# Tuning an antibody against a Fusobacterium FMN-binding protein

The target was an FMN-binding protein from Fusobacterium, or possibly one domain of it.

Target sequence: MKKIILIGLMLLWSLLSFAERKEASAMGFKDEIRVILDMQGGKIVSIEVQHRDPERVAGPAIQQLKQEILSKQSVDVDDIAGATATSQGLRQAVQKAMEK

The site combined helical surface with neighboring loops, and the binder was an antibody Fv, the paired variable domains of a heavy and a light chain.

Starting design: VH: EVQLVESGGGLVQPGGSLRLSCAASGFTFRNFYMNWVRQAPGKGLEWVGEILSLPLVTTTHYAESVKGRFTISRDDSKNSLYLQMNSLKTEDTAVYYCARLFLNLDPPVPEDARKMPWGQGTTVTVSS VL: DIVMTQTPLSLSVTPGQPASISCKSSQSLDDGYGDIFLNWVLQKPGQSPQRLIYEASNRDSGVPDRFSGSGSGTDFTLKISRVEAEDVGVYYCMQTVTGLTFGQGTKLEIK

Co-folded model of the target and the binder:
Amino acid sequence: MKKIILIGLMLLWSLLSFAERKEASAMGFKDEIRVILDMQGGKIVSIEVQHRDPERVAGPAIQQLKQEILSKQSVDVDDIAGATATSQGLRQAVQKAMEK
Amino acid sequence: EVQLVESGGGLVQPGGSLRLSCAASGFTFRNFYMNWVRQAPGKGLEWVGEILSLPLVTTTHYAESVKGRFTISRDDSKNSLYLQMNSLKTEDTAVYYCARLFLNLDPPVPEDARKMPWGQGTTVTVSS
Amino acid sequence: DIVMTQTPLSLSVTPGQPASISCKSSQSLDDGYGDIFLNWVLQKPGQSPQRLIYEASNRDSGVPDRFSGSGSGTDFTLKISRVEAEDVGVYYCMQTVTGLTFGQGTKLEIK
């Protein structure tokens, strides 16, 4: 009885220890960019982005950067030409979130 | 000198297909959003669709009137924009233009990049 | 979809007189930070379209200063202070928020 409960708590504890949601913000083009990271085992699994930068230019740039950050597991990626402020805001927000 | 030159227009029967090309020169083609716009005889300008291109992300959008029948593509290595038109209707009869669109949030902006050049158009006639 | 509505659809103007064209959009073309995604395009007879005004009020290079644009939100105006014979053609407002959507066009003719 106690061994089954202890194993269940350890499995739940392991899931909680490896699965985290982290959040941070940084200034983009004219407003803040907010990110929510899903983390597992020290790796970024997904990046949710909330922004008010001009969607026609910022939208594609954010999607490109998300794919590059996820692939590299690092914010050390190039800014998107034509959307430098948005790029820097996103990279900074992800960096801040990872450091928590 | 920035230039856009459309080609591939012609006469085609309803239900047929055509592929239009737009050859670009004088600018860094891969950095620009590209559009197809058409004009039926005696009518106004009508947007057909757009293509955005980044190394990992390609996004296309279409006017409702052509969705599912037309496909926009680009080949950045050849500085070329394409419009594949399938299941053509008489309502698709028009002059087809390609147009460059500058969308950039980074100052300073080079004067040539800010321009919105249009091609001279290629005529598509869909008739029995 | 953003709907662009122009008025009038036709203008007949004596040379030297002013002209004014209105454009209304079904939703705001502002981003809330001062950028305005409204353009004016002219198609002269037998020619390809050419942009005259970007971001509601900025003249493209080579556009005479008798052309001026104004407005924000959903209401925009193109003015020609003194119409000349070379100004004949069809004027379109065009949004660039999502895709390119055109007004119906305003045909300008010399009386």

Residues are numbered sequentially along each chain, without an antibody numbering scheme. All structures and outcomes here were predicted by computer, and none was measured.

In the starting model, the second heavy-chain binding loop, CDR-H2, lay along the target helix bearing Pro60 and Gln64. CDR-H3 reached target Phe29 and the stretch from Gly82 to Thr84, while the light chain met target Lys30 and Asp31. Both chains contacted target Arg56. A script chose the mutations, and each mutant was built on and compared with the best design so far, the incumbent.

## 1. Heavy-chain Tyr33Phe + Pro55Ala

This mutant scored below the starting design and was set aside. Heavy-chain Tyr33 had rested against target Arg56 and hydrogen-bonded to its backbone, while heavy-chain Pro55 had grazed target Gln64. Phenylalanine lacks the bonding hydroxyl, and alanine can loosen a loop, but the mutant could not be placed reliably, so the cause remained open.

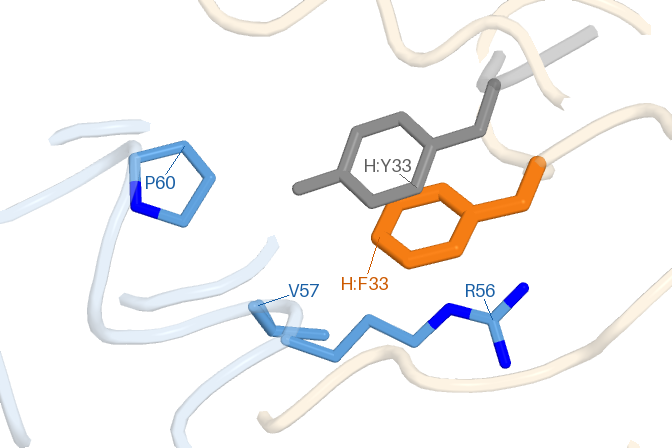
Heavy-chain Tyr33Phe, with the old side chain in gray, the new one in orange, and target Arg56, Val57 and Pro60 in blue. Throughout, dashed lines are the polar contacts of just the one model drawn; the text follows the consensus of the predictions, so the two can differ.

## 2. Heavy-chain Asn104Thr

Asn104Thr was predicted to strengthen binding and was carried forward. Asparagine had sat against target Gly82, whereas threonine only brushed Gly82 and target Val57. Elsewhere, light-chain Asp31 and Tyr33 gained contacts with target Pro54 and Phe29, respectively, and light-chain Asp35 lost its salt bridge to target Lys30. With so little direct contact, the branched threonine may have helped by shaping CDR-H3.

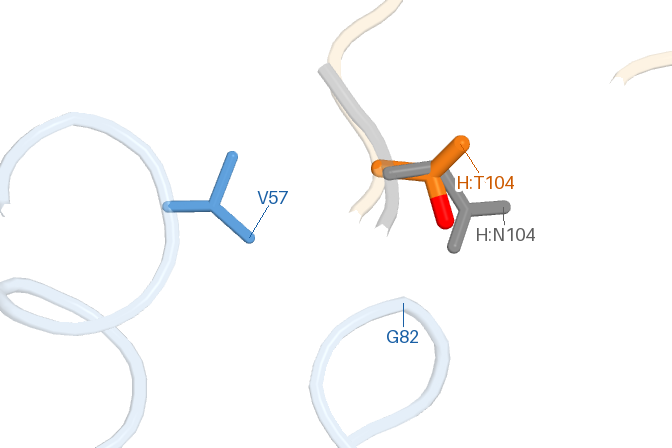
Heavy-chain Asn104Thr beside target Val57 and Gly82.

## 3. Heavy-chain Val57His + light-chain Val97Gln

The modelled interaction got weaker, and the incumbent stayed. Heavy-chain Val57 had leaned on target Gln64 and hydrogen-bonded to it through its own backbone, but histidine found no lasting contact. Light-chain position 97 skimmed target Arg56 either way, and the two recently gained light-chain contacts disappeared. A poor fit of the larger, more polar histidine is plausible, though the mutations were not separated.

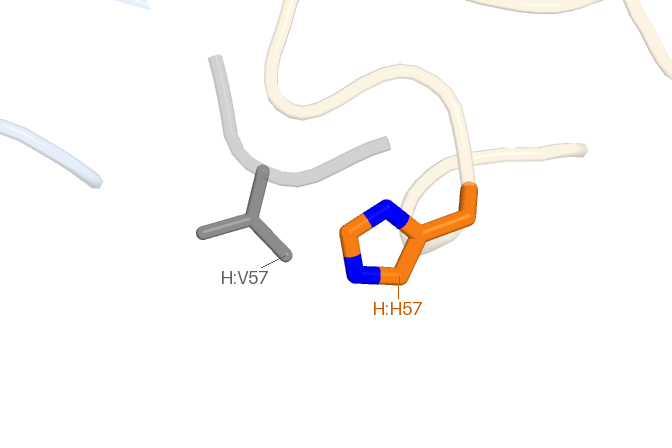
Heavy-chain Val57His, with the old binder overlaid on the new pose and no target residue near enough to draw.

## 4. Heavy-chain Tyr33Phe + light-chain Gly99Pro

This pair was computed to be strongly unfavorable and was dropped. Heavy-chain Phe33 kept only a trace of tyrosine's contact with target Arg56, which light-chain position 99 touched lightly before and after. Light-chain Tyr33 lost target Phe29, although other contacts formed, including the salt bridge to target Lys30. These mixed shifts do not readily explain so large a decline.

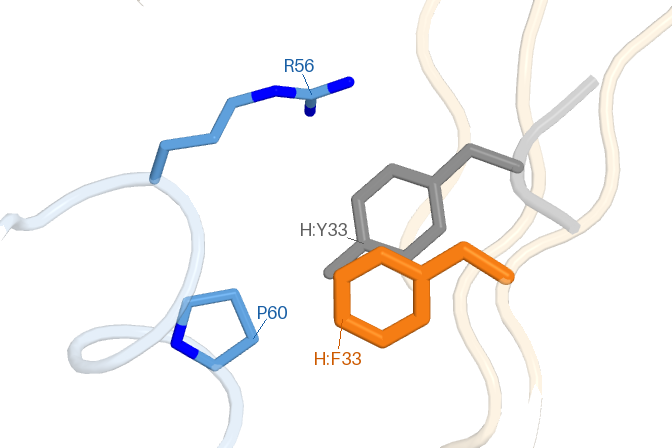
Heavy-chain Tyr33Phe near target Arg56 and Pro60.

## 5. Heavy-chain Leu56Gln + Asp106Tyr

The mutant scored far below the incumbent. Heavy-chain Asp106 had hydrogen-bonded to the backbone of target Gly82, Ala83 and Thr84, and to the Thr84 side chain. A run of backbone NH groups suits a compact carboxylate, which tyrosine cannot mimic. Heavy-chain Leu56 had lain against target Gln64. Either change could have mattered, and no dependable pose emerged to show the new contacts.

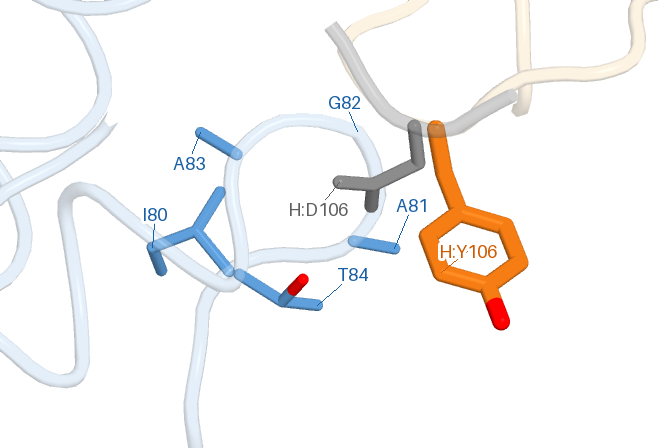
Heavy-chain Asp106Tyr, overlaid on the earlier design's pose, with target Ile80 through Thr84.

## 6. Heavy-chain Leu52Phe + light-chain Gly99Arg

Together these made the modelled interaction stronger, and both joined the incumbent. Heavy-chain Phe52 covered target Pro60 as leucine had, perhaps more snugly, since aromatic faces pair well with proline rings. Light-chain position 99 went from a glancing contact with target Arg56 to a hydrogen bond made through its own backbone. Credit could not be divided from this mutant alone.

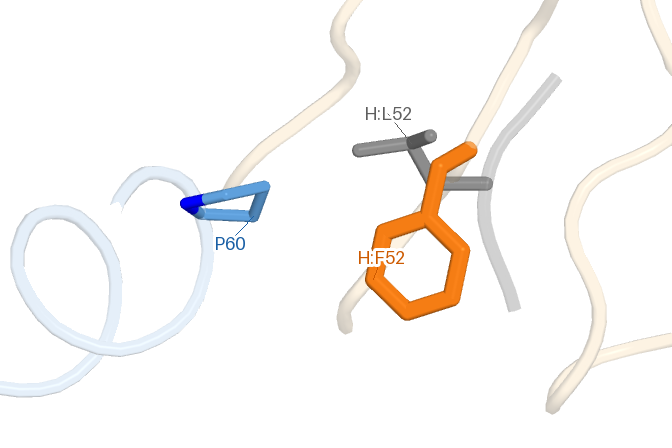
Heavy-chain Leu52Phe next to target Pro60.

## 7. Heavy-chain Leu101Glu + light-chain Val97Leu

This mutant scored above the incumbent and replaced it. Heavy-chain Leu101 had scarcely reached target Arg56, but glutamate formed a salt bridge with it, joining heavy-chain Glu50 around that positive charge. Light-chain position 97 stayed at the fringe of Arg56, and light-chain Arg99 lost its backbone hydrogen bond. The new charge pair is the likeliest explanation, although it was not tested alone.

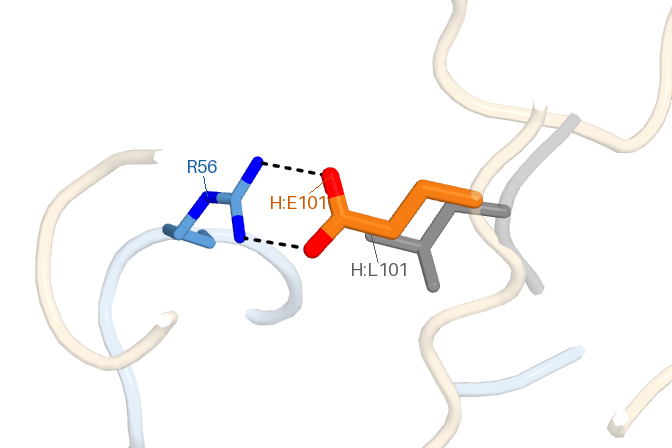
Heavy-chain Leu101Glu with target Arg56.

## 8. Heavy-chain Tyr33Leu + light-chain Asp35Tyr

Predicted binding was about the same, so neither mutation was kept. Heavy-chain Leu33 gave up tyrosine's hydrogen bond and most of its contact with target Arg56. Light-chain Tyr35 grazed target Phe29, where aspartate had lacked a steady partner. Heavy-chain Thr59 and Leu103 gained contacts with target Pro60 and Val57, respectively, possibly compensating. In this setting, heavy-chain Tyr33 appeared replaceable.

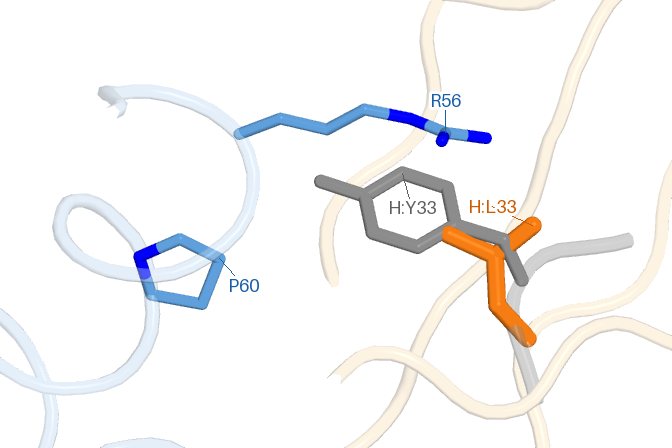
Heavy-chain Tyr33Leu beside target Arg56 and Pro60.

## 9. Light-chain Arg99Gly

Restoring glycine left the modelled interaction essentially unchanged, and the incumbent retained arginine. Both residues made only marginal contact with target Arg56. The arginine side chain therefore seemed to add little here. That points toward heavy-chain Phe52 as the useful change in mutant 6, though the surrounding residues had since changed.

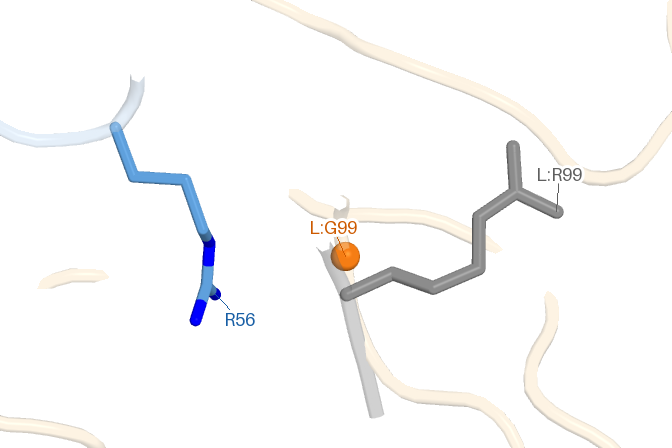
Light-chain Arg99Gly near target Arg56.

## 10. Heavy-chain Val57Pro

Val57Pro was predicted to weaken binding greatly. Valine had contacted target Gln63 and Gln64, while proline kept only Gln64. Heavy-chain Tyr33 also lost its hold on target Arg56, and heavy-chain Leu54 left target Pro60. Proline restricts the backbone and removes its NH group, so it probably reshaped CDR-H2 at a cost that new contacts elsewhere did not repay.

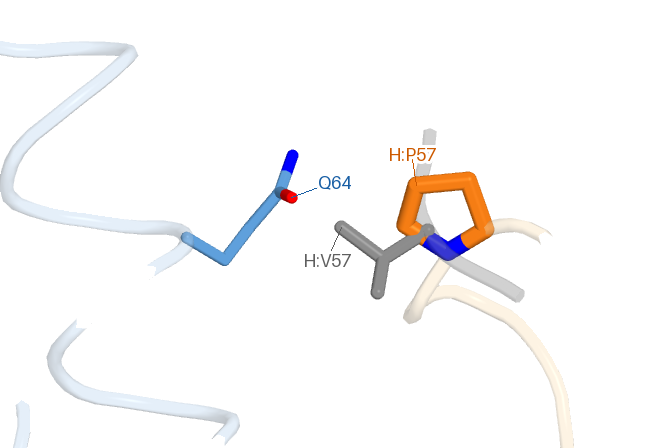
Heavy-chain Val57Pro and target Gln64, with the old binder overlaid on the new pose.

## 11. Heavy-chain Leu105Val + light-chain Thr96Pro

The pair scored far below the incumbent. Heavy-chain Leu105 had nestled among target Phe29, Pro54 and Val57 and shared a backbone-to-backbone hydrogen bond with target Gly82. Valine kept only Phe29, and heavy-chain Asp106 lost its own bond to Gly82. Light-chain Pro96 preserved the backbone bond to target Arg56, making valine's shorter reach the more likely cause.

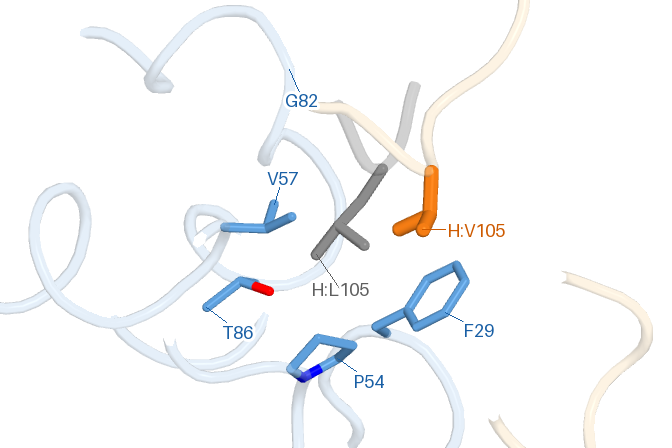
Heavy-chain Leu105Val among target Phe29, Pro54, Val57, Gly82 and Thr86.

## 12. Heavy-chain Leu56Asp + Val57Lys

The modelled interaction became much weaker. The two nonpolar residues had covered target Gln63, Gln64 and Gln67, with a backbone hydrogen bond to Gln64. Now heavy-chain Asp56 sat near the likewise negative target Glu68, and heavy-chain Lys57 only brushed Gln63. Charge repulsion and lost packing probably both contributed.

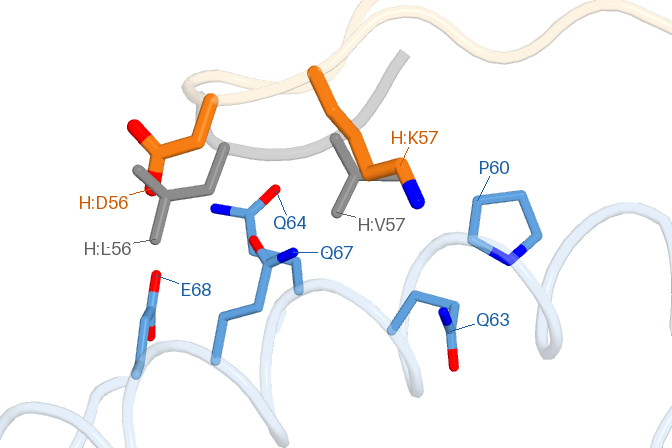
Heavy-chain Leu56Asp + Val57Lys along target Pro60, Gln63, Gln64, Gln67 and Glu68.

## 13. Heavy-chain Asp106Leu + light-chain Arg99Glu

These mutations were computed to be highly unfavorable. Heavy-chain Leu106 lay against target Phe29, Thr84 and Ala85 but made none of aspartate's hydrogen bonds. Light-chain Glu99 lost what little contact arginine had with target Arg56. Although its reversed charge may have played a part, the result suggests that nonpolar contact was a poor substitute for the aspartate's bonds.

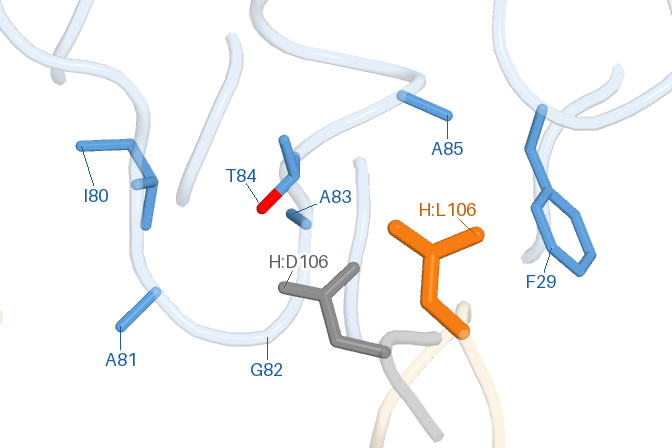
Heavy-chain Asp106Leu with target Phe29 and Ile80 through Ala85.

## 14. Heavy-chain Thr104Gly

Predicted binding weakened sharply with this single mutation. Threonine had merely skimmed target Val57 and Gly82, and glycine still skimmed Gly82. Yet despite gains elsewhere, heavy-chain Leu105 lost target Pro54, and heavy-chain Asp106 lost its bond to Gly82. Threonine had now outscored both asparagine and flexible glycine, consistent with a branched residue holding its neighbors in position.

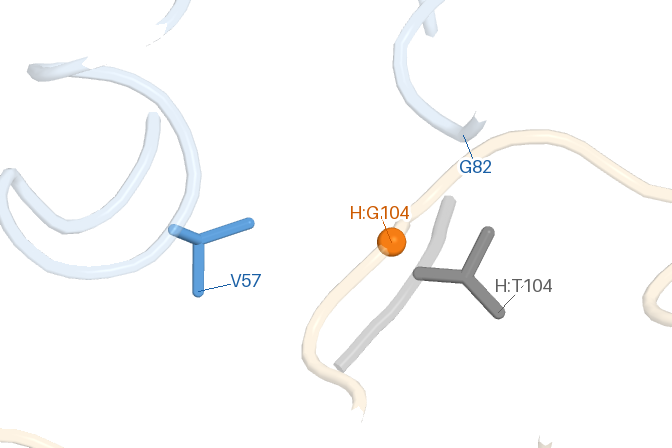
Heavy-chain Thr104Gly beside target Val57 and Gly82.

## 15. Heavy-chain Asp106Gly + light-chain Thr96Leu

The incumbent scored far above this mutant. Glycine abandoned the hydrogen bonds to target Gly82, Ala83 and Thr84, leaving a faint contact with target Phe29. Light-chain Leu96 maintained the backbone bond to target Arg56. The missing carboxylate was again the leading suspect, though again it came with a second mutation.

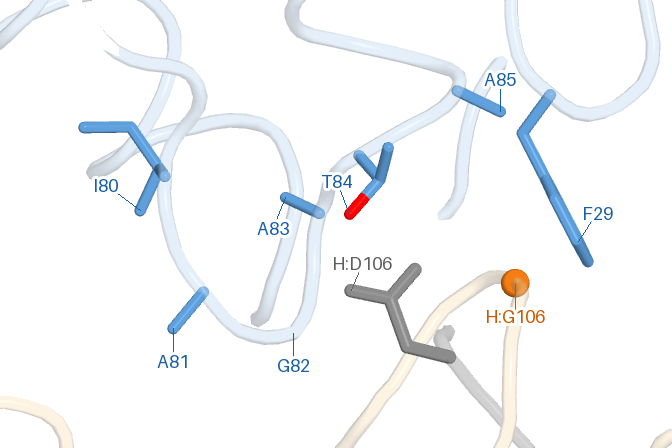
Heavy-chain Asp106Gly near target Phe29 and Ile80 through Ala85.

## 16. Heavy-chain Leu54Asn + Leu105Thr

This combination was predicted to weaken binding substantially, leaving the incumbent in place. Heavy-chain Leu54 had spanned target Pro60, Gln64 and Ile80, whereas asparagine only grazed Ile80 and Ala81, and its neighbors lost helix contacts. Heavy-chain Thr105 kept leucine's contacts and added a hydrogen bond to target Thr86. That points to position 54, although burying a polar threonine could also have been costly.

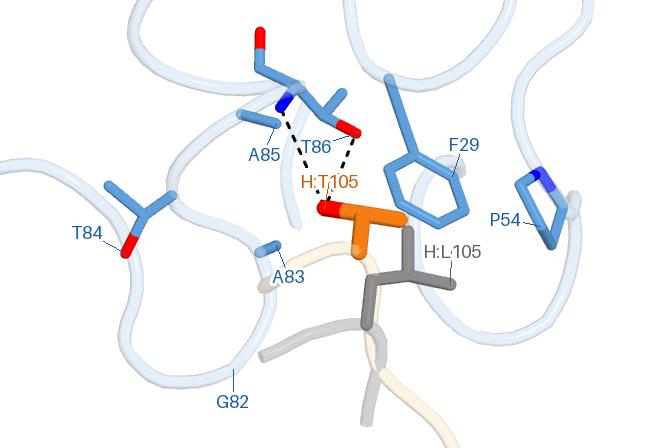
Heavy-chain Leu105Thr with target Phe29, Pro54 and Gly82 through Thr86.

## The best design and what this target wants

Mutant 7 was the best overall and scored far above the start, with a confidently predicted interface. It carried heavy-chain Leu52Phe + Leu101Glu + Asn104Thr and light-chain Val97Leu + Gly99Arg.

Final design: VH: EVQLVESGGGLVQPGGSLRLSCAASGFTFRNFYMNWVRQAPGKGLEWVGEIFSLPLVTTTHYAESVKGRFTISRDDSKNSLYLQMNSLKTEDTAVYYCAREFLTLDPPVPEDARKMPWGQGTTVTVSS VL: DIVMTQTPLSLSVTPGQPASISCKSSQSLDDGYGDIFLNWVLQKPGQSPQRLIYEASNRDSGVPDRFSGSGSGTDFTLKISRVEAEDVGVYYCMQTLTRLTFGQGTKLEIK

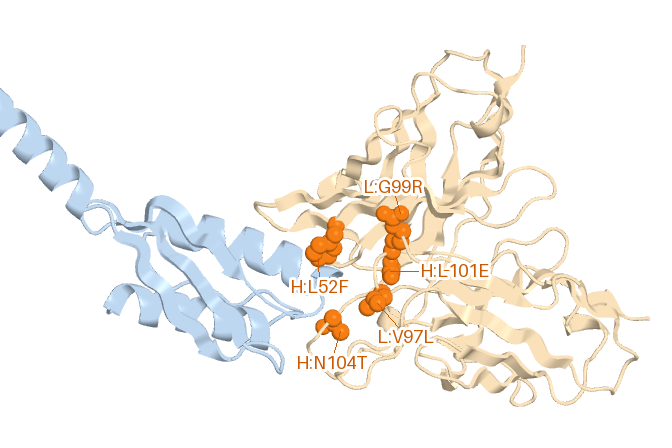
The final complex, with the target in pale blue, the binder in pale orange and side chains that differ from the start as orange spheres.

In CDR-H3, the predictions favor a small carboxylate at heavy-chain 106 to accept hydrogen bonds from target Gly82 through Thr84, leucine at 105 to reach target Phe29, Pro54 and Val57, and threonine at 104, probably for loop shape. Around target Arg56, they favor acidic residues at heavy-chain 50 and 101. Along the helix, they favor nonpolar side chains: heavy-chain Phe52 over target Pro60, followed by heavy-chain Leu54, Leu56 and Val57. Light-chain 96 bonded through its backbone, and light-chain 99 accepted arginine or glycine.

The clearest things to avoid, each computed to be unfavorable alone, are proline at heavy-chain 57 and glycine at heavy-chain 104. Paired mutants also argue, less directly, against phenylalanine at heavy-chain 33, replacing heavy-chain Asp106, shortening heavy-chain Leu105, or putting polar and charged residues along the helix, particularly an acid near target Glu68.